# Designing a Minibinder Against a Lipocalin-like Domain-Containing Protein from Flavobacterium

Target, lipocalin-like domain-containing protein: MKKMKFVLLAAAGCLVLACDDERTTGNHDITGTYNLTAFNAPRAVDYDEDGVSSINLMEESRCFDDSRITINRDGTYILEENFISIQGTISFCDARVTKGTWTRSENSLTTTSDLDNDIVVNHYVFKTGNGMSGNTMTMITPNTSFPVRDGSGNPQSSSGTVGVTYTENPDNSY

Starting design, a minibinder: MPRRRRVVIRGKRYNPRTGYTRYVYEEEEPNPEGRRRIFTAHAPPDDPDAEERLRRAIEEIARELDR

The two are predicted to dock like this:
């Protein structure tokens, strides 16, 4: 600090020496692992049948646990989704892995899948944390499936605007 | 590639709001991706065959998922 460390107005005095990385890298190195912290349905659902409905379906099912997106420095990403899959009257925790490339413009992150039979482009809004919470990436997608239950408790698929939020893994923060 | 997928029951709970019983099953061995899937289904409370019927249906789904 004091030394500028501070000294001057000169550029680098610091090469930023081993200064805090946030200051030397300019803005927001977004690489890292981000864990799913919200899967927000367009309305509250009591999917775990405990009598309490929630808009964030992670409060209604553990199937979403450990979903994450990893943003790599080489321009690639890996998305690991854990979700509820429905077949007839049976539901189960399912998983899929999507890989591809990413680009960034300011507070936008764009991912492009490299799946052989589908190209999927997704847009996330990046928000910087405030020292007490990690950075986040949020994608809001209309016409997306989300699980509900009918009067007998059987799973059904509904459609609406779904918001997902991935939050930077705390282990990546000092 | 297992030739047979087995599941075991992990939970059975009556839900008085719906009047149905919720059944929870887990795969006995990991699938080829290394995960033990959890399956959930419902049946009326006075269905004495439900537990075995659901187990067989779930095992068929698990086999198809592995193909």

Whether a swap strengthens, weakens or preserves binding is judged here by computation, and the structures are computed too; nothing has been measured.

## Binder strands beside two target loops

The first candidate carries two swaps, Tyr20 to Ala and Ala41 to Val. Together they are predicted to be strongly deleterious. In the starting design, Tyr20 lies on the binder's second strand and rests against the target's Ser152, while Ala41, on the third strand, only grazes the target's Thr89 and Ile90. With both swaps in place, the model no longer finds a dependable placement for the binder, so the new contacts cannot be read. Losing the tyrosine ring may cost contact, but the pair does not show which swap does the harm. The starting design remains the incumbent.

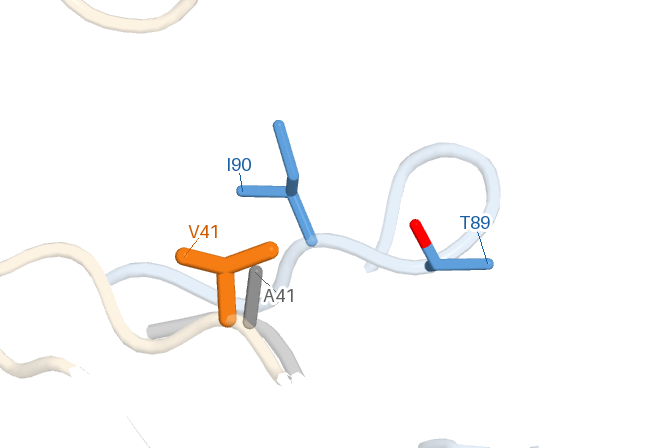
Close-up of Ala41 to Val, with the old side chain in gray, the new one in orange, and the target's Thr89 and Ile90 in blue. Each close-up shows one of several predicted models, with close polar atoms joined by dashes; the text goes by what most predictions agree on, which may be fewer bonds.

The next candidate makes one swap, Arg22 to Phe, also on the second strand. It is computed to be unfavorable, though less severely than the pair before it. Arg22 forms a salt bridge with the target's Glu49, and its side chain hydrogen-bonds to the backbone of the target's Asp48. Phe22 keeps only faint contact with Asp48, Glu49 and Arg149. A likely reason is charge: phenylalanine cannot replace a positive side chain beside acidic Glu49. That loss seems to outweigh any relief from moving a positive charge away from the target's Arg149. Arg22 stays.

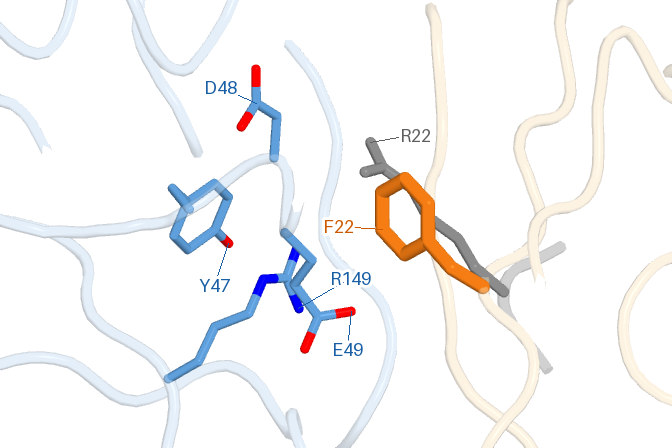
Close-up of Arg22 to Phe, with the target's Tyr47, Asp48, Glu49 and Arg149.

## The helix, the third strand and a nearby loop

Leu65 to Val alters the binder's helix near its end. The swap is predicted to be neutral. Leu65 sits against the target's Phe92, and Val65 does the same. Both side chains are hydrophobic and modest in size, which probably explains why the slightly smaller one serves about as well. With no gain to carry forward, the incumbent keeps Leu65.

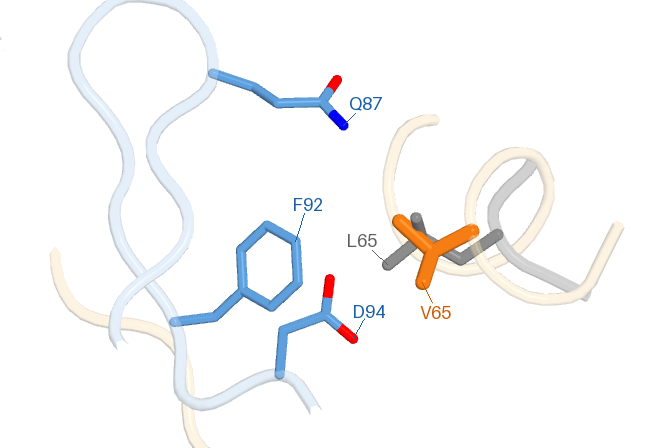
Close-up of Leu65 to Val, with the target's Gln87, Phe92 and Asp94.

Ala41 to Lys returns to the third strand, this time as a single swap. Binding is predicted to weaken greatly. The small alanine has only slight contact with Thr89 and Ile90 of the target, and with lysine the modelled complex loses its reliable arrangement. Lysine is long and charged, so it is plausibly a poor neighbor for hydrophobic Ile90 where a tiny side chain sat before. Ala41 is retained.

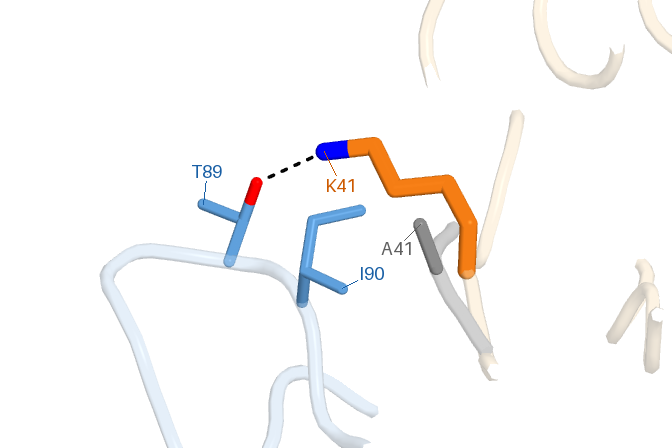
Close-up of Ala41 to Lys, with the target's Thr89 and Ile90.

Arg35 to His changes a loop residue just ahead of the third strand. This swap, too, is predicted to be neutral. Arg35 hydrogen-bonds to the target's Asn82 and leans on its Ala95, whereas His35 holds no lasting contact with the target. Elsewhere, the binder's Ala41 moves into closer contact with Ile90. That gain may offset part of the loss, but the safer reading is that the contacts of Arg35 contribute little to the prediction. The incumbent is unchanged.

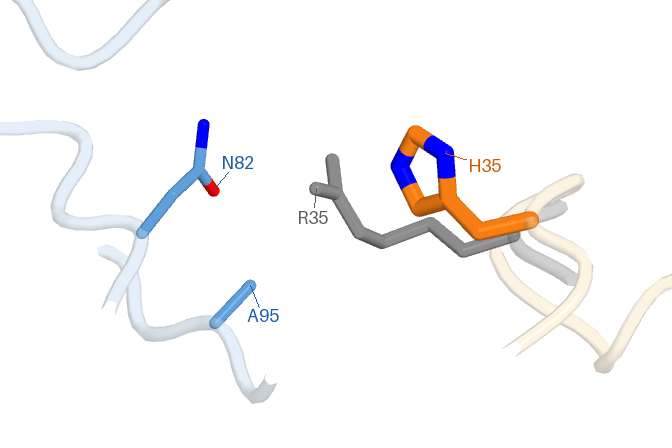
Close-up of Arg35 to His, with the target's Asn82 and Ala95.

## Phe39 and the target strand from Ile90 to Phe92

Phe39 to Ile falls in the middle of the binder's third strand. It is computed to be highly unfavorable. Phe39 presses against both Ile90 and Phe92 of the target; once it becomes isoleucine, no binding arrangement can be trusted. Isoleucine is still hydrophobic, so greasiness alone does not appear to be enough. The missing feature may be the flat aromatic ring. Phe39 remains in the incumbent.

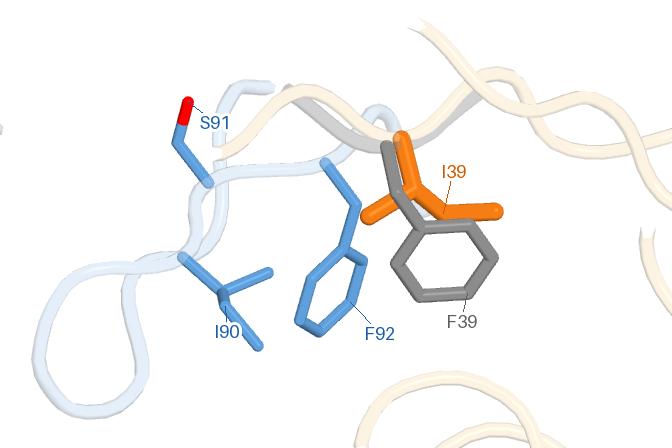
Close-up of Phe39 to Ile, with the target's Ile90, Ser91 and Phe92.

Another candidate combines Phe39 to Leu with the neighboring swap Thr40 to His. The combination is predicted to weaken binding severely. In the incumbent, Phe39 covers Ile90 and Phe92, while the backbone of Thr40 hydrogen-bonds to the backbone of the target's Ser91. The altered complex has no reliable modelled placement. Leucine, like isoleucine, lacks an aromatic ring, which may contribute, but His40 changes at the same time and the blame cannot be divided. Neither swap is kept.

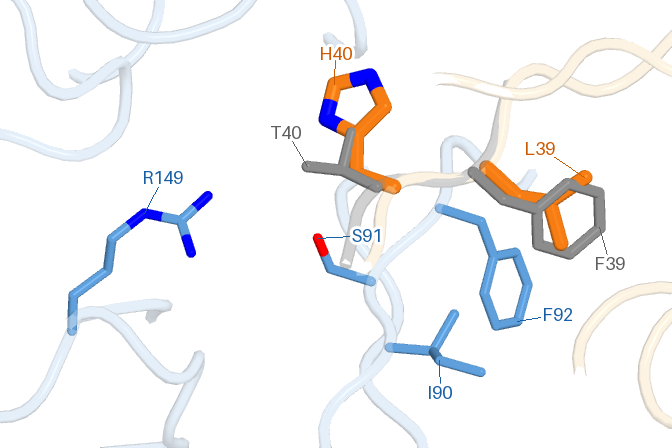
Close-up of Phe39 to Leu and Thr40 to His, with the target's Ile90, Ser91, Phe92 and Arg149.

## The helix face over Gln87, Ile90 and Phe92

Ile61 to Leu reshapes a side chain on the binder's helix without changing its hydrophobic character. The swap is predicted to be beneficial. Ile61 touches the target's Gln87 and Ile90; Leu61 keeps both contacts and adds Phe92. The two side chains have the same number of atoms but branch differently, and the extra hydrophobic contact is a reasonable explanation for the gain. Leu61 is carried forward into a new incumbent.

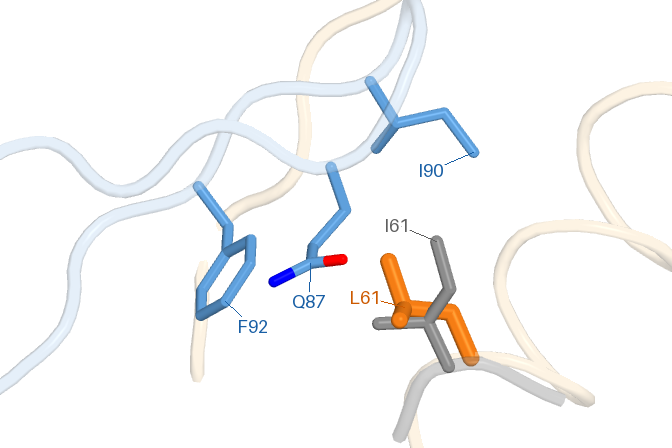
Close-up of Ile61 to Leu, with the target's Gln87, Ile90 and Phe92.

Against this incumbent, the next candidate pairs Phe39 to Trp with Leu61 to Gln. The pair is computed to be strongly unfavorable. Before the change, Phe39 and Leu61 both contact Ile90 and Phe92, and Leu61 also reaches Gln87. Afterward, the model offers no placement worth interpreting. Polar Gln61 may suit this hydrophobic patch badly, yet Trp39 is also bulkier than phenylalanine, so neither swap can be singled out. The incumbent keeps Phe39 and Leu61.

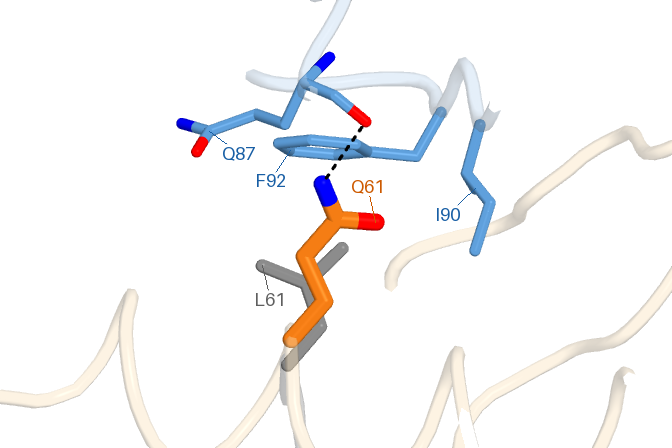
Close-up of Leu61 to Gln, with the target's Gln87, Ile90 and Phe92.

Leu65 to Ile revisits the end of the helix. Its predicted effect is neutral. Ile65 rests on the target's Phe92 just as Leu65 does, and the binder's Tyr20 gains a hydrogen bond to Ser152 without any evident benefit overall. As with valine, a similar hydrophobic side chain probably does the same job. Leu65 stays in the incumbent.

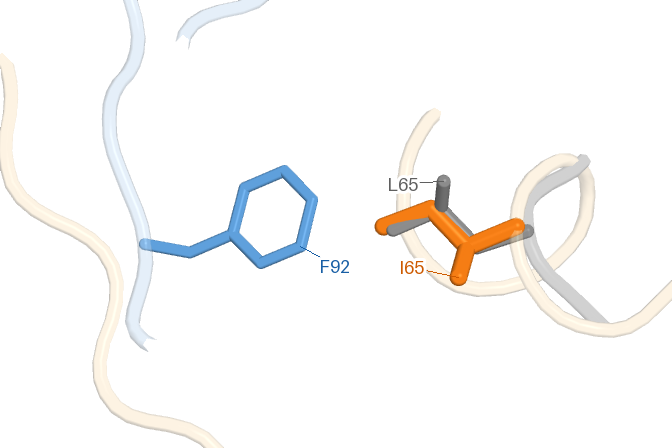
Close-up of Leu65 to Ile, with the target's Phe92.

Leu61 to Met tries a longer, more flexible hydrophobic side chain on the helix. This one is predicted to be deleterious, to a plain but not drastic degree. Met61 still meets Gln87, Ile90 and Phe92, exactly the target residues that Leu61 meets, and Arg35 of the binder even gains a hydrogen bond to Asn82. The listed contacts therefore do not explain the decline. The incumbent retains Leu61.

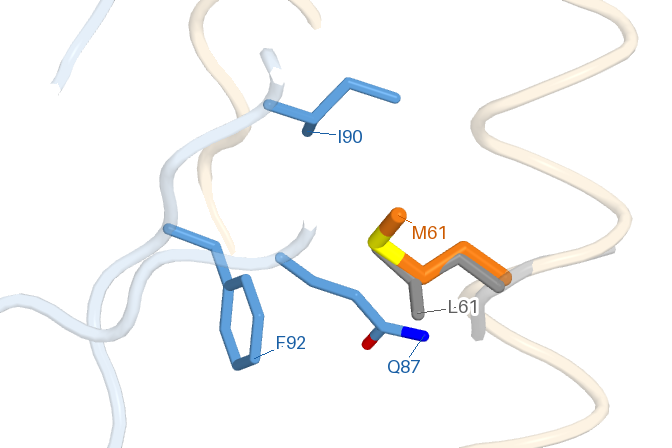
Close-up of Leu61 to Met, with the target's Gln87, Ile90 and Phe92.

## Contacts at Ser152 and Cys93

Tyr20 to Ser and Ile38 to Pro arrive together, one on the second strand and one on the third. As a pair, they are predicted to strengthen binding. Tyr20 rests on the target's Ser152; the shorter Ser20 instead uses its side chain to hydrogen-bond to the backbone of that residue. Ile38 shares a backbone-to-backbone hydrogen bond with the target's Cys93. Pro38 keeps this bond in the model and adds side-chain contact with Cys93. The new contacts may account for the gain, but the two swaps are not separated, so neither earns the credit alone. Both join Leu61 in the new incumbent.

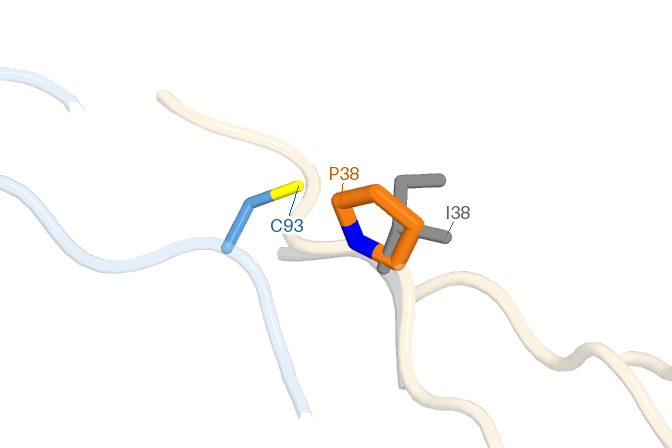
Close-up of Ile38 to Pro, with the target's Cys93.

## Around Phe92

Leu65 to Phe places an aromatic ring at the end of the helix. Binding is predicted to weaken greatly. Phe65 still contacts the target's Phe92, so the key contact is not lost. Nearby, the binder's Ala41 moves closer to Ile90, while its Arg35 loses touch with Ala95. These small shifts do not account for so large a drop; the greater bulk of phenylalanine may be what the site resists. Leu65 remains.

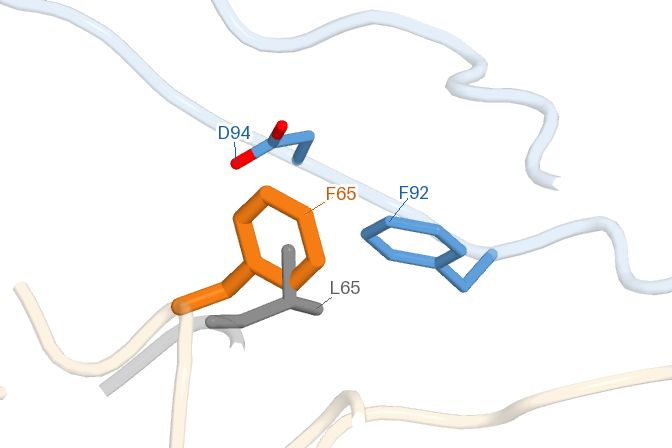
Close-up of Leu65 to Phe, with the target's Phe92 and Asp94.

Phe39 to Asn puts a small polar side chain at the center of the third strand. It is predicted to be severely deleterious. Phe39 covers Ile90 and Phe92 of the target, and without it the model cannot place the binder with any assurance. Asparagine has neither the ring nor the hydrophobic surface to make up for the loss, which is the likely problem. The incumbent holds on to Phe39.

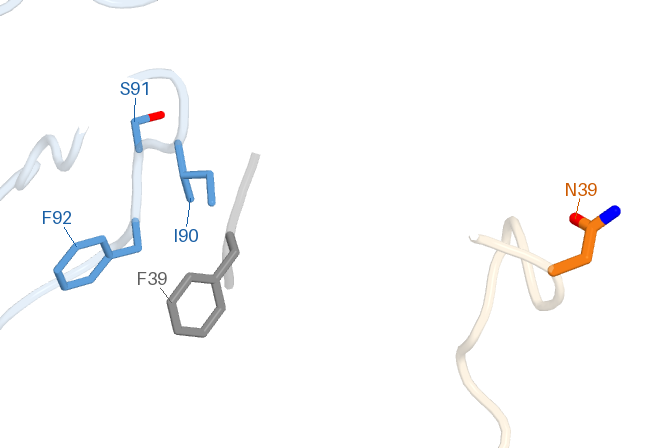
Close-up of Phe39 to Asn, laid onto the earlier design's pose, with the target's Ile90, Ser91 and Phe92.

Leu65 to Trp installs a still larger aromatic side chain on the helix. The swap is computed to be highly unfavorable. Where Leu65 settles against the target's Phe92, the tryptophan version yields no dependable complex. Size again offers a plausible reason, since the smaller valine and isoleucine are both predicted to be tolerated here. Leu65 is kept.

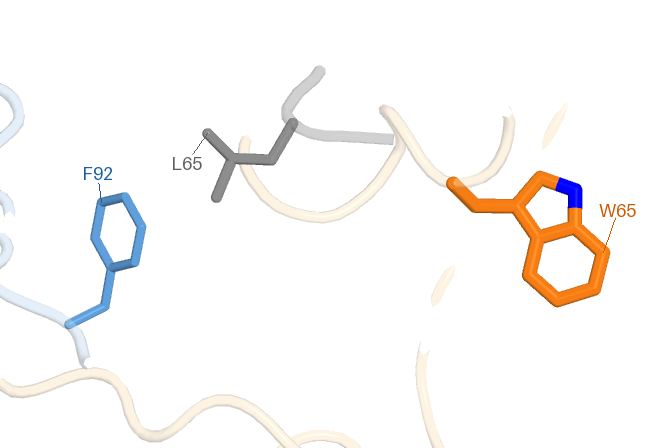
Close-up of Leu65 to Trp, laid onto the earlier design's pose, with the target's Phe92.

Phe39 to Asp introduces a negative charge on the third strand. The prediction is strongly deleterious. The contacts of Phe39 with Ile90 and Phe92 have no trustworthy counterpart in the new model. A charged side chain is poorly suited to a hydrophobic patch, and aspartate also lacks the aromatic ring. Phe39 stays in place.

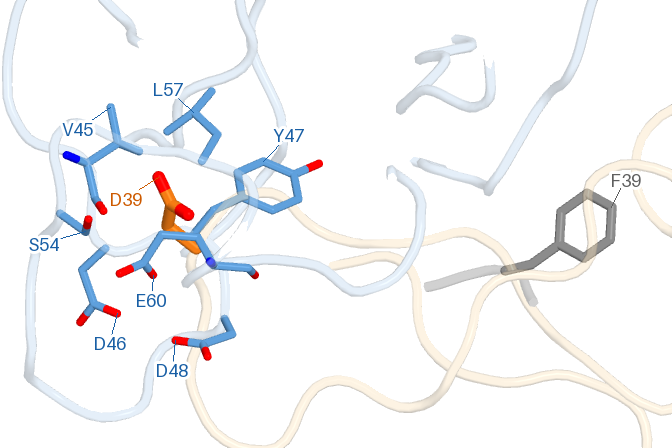
Close-up of Phe39 to Asp, laid onto the earlier design's pose, with target residues including Asp46, Tyr47, Asp48 and Glu60.

A further candidate joins Phe39 to Asn with His42 to Asn, both on the third strand. The double swap is predicted to weaken binding severely. His42 contacts the target's Glu49 and Gly153, and its side chain hydrogen-bonds to Glu49 and to the backbone of Gly153. The modelled arrangement is again unreliable. Because Asn39 alone is already strongly deleterious, this result says little about Asn42. Neither swap is adopted.

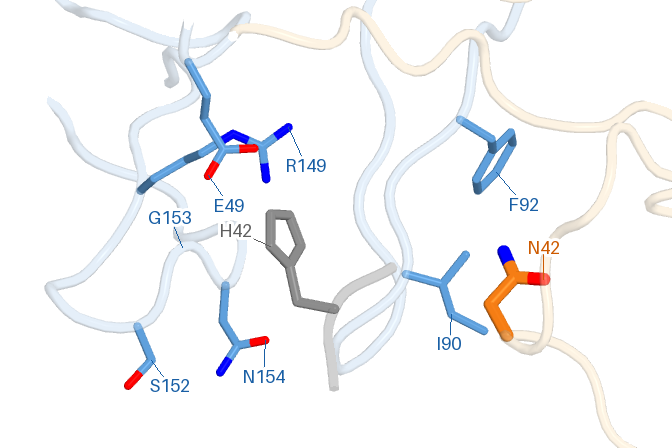
Close-up of His42 to Asn, laid onto the earlier design's pose, with target residues including Glu49, Ser152 and Gly153.

## The backbone pairing at Ser91

Thr40 to Ser trims one methyl group from a side chain on the third strand. It is predicted to be beneficial. Thr40 meets the target's Ser91 through a backbone-to-backbone hydrogen bond, and Ser40 preserves that bond. Since the contact is the same before and after, it does not reveal the source of the improvement. Ser40 is carried forward.

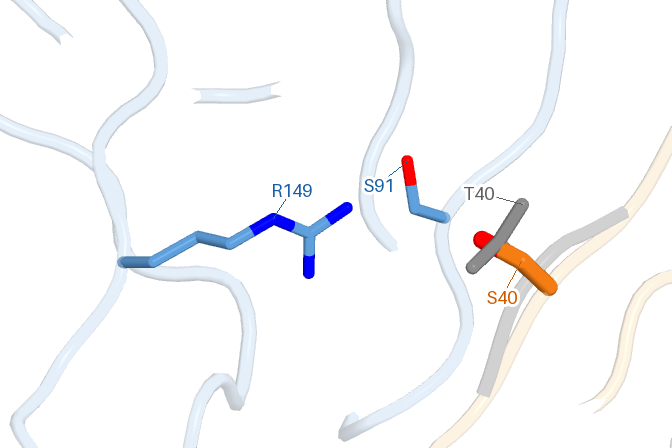
Close-up of Thr40 to Ser, with the target's Ser91 and Arg149.

## The complete interface

The overall best design is this latest incumbent, which differs from the start by Tyr20 to Ser, Ile38 to Pro, Thr40 to Ser and Ile61 to Leu. Its binding is predicted to be far stronger than that of the starting design, and its modelled interface is confident.

Final design: MPRRRRVVIRGKRYNPRTGSTRYVYEEEEPNPEGRRRPFSAHAPPDDPDAEERLRRAIEELARELDR

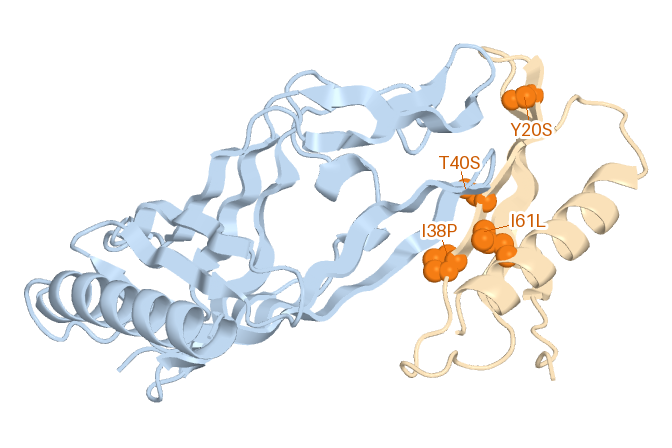
The whole final complex, with the target in pale blue, the binder in pale orange, and the side chains that differ from the start as orange spheres.

## What this target wants from a binder

The predictions favor a hydrophobic core set against the target's Ile90 and Phe92. Position 39 needs phenylalanine: isoleucine, asparagine and aspartate each fail alone, while leucine and tryptophan fail only in pairs and so remain less certain. Position 61 favors leucine over isoleucine or methionine. Position 65 accepts leucine, valine or isoleucine, but not the bulkier phenylalanine or tryptophan. Ile58, which also contacts Ile90, is never varied.

Around this core, the predictions favor matching the target's charge and polarity. Arg22 suits the acidic loop at Asp48 and Glu49, and phenylalanine does not. Arg17 forms a salt bridge with Asp46, and His42 contacts Glu49 and Gly153, but neither role is tested in isolation. Position 35 appears tolerant, at least of histidine.

Along the strands, small side chains do well. Position 41 favors alanine and rejects lysine, while valine is unresolved. Serine is favored over threonine at position 40, where the backbone pairs with Ser91. Ser20 and Pro38 are favorable together, with their separate contributions unknown. What to avoid, then, is polarity or charge at position 39, bulk at position 65, and a long charged side chain at position 41.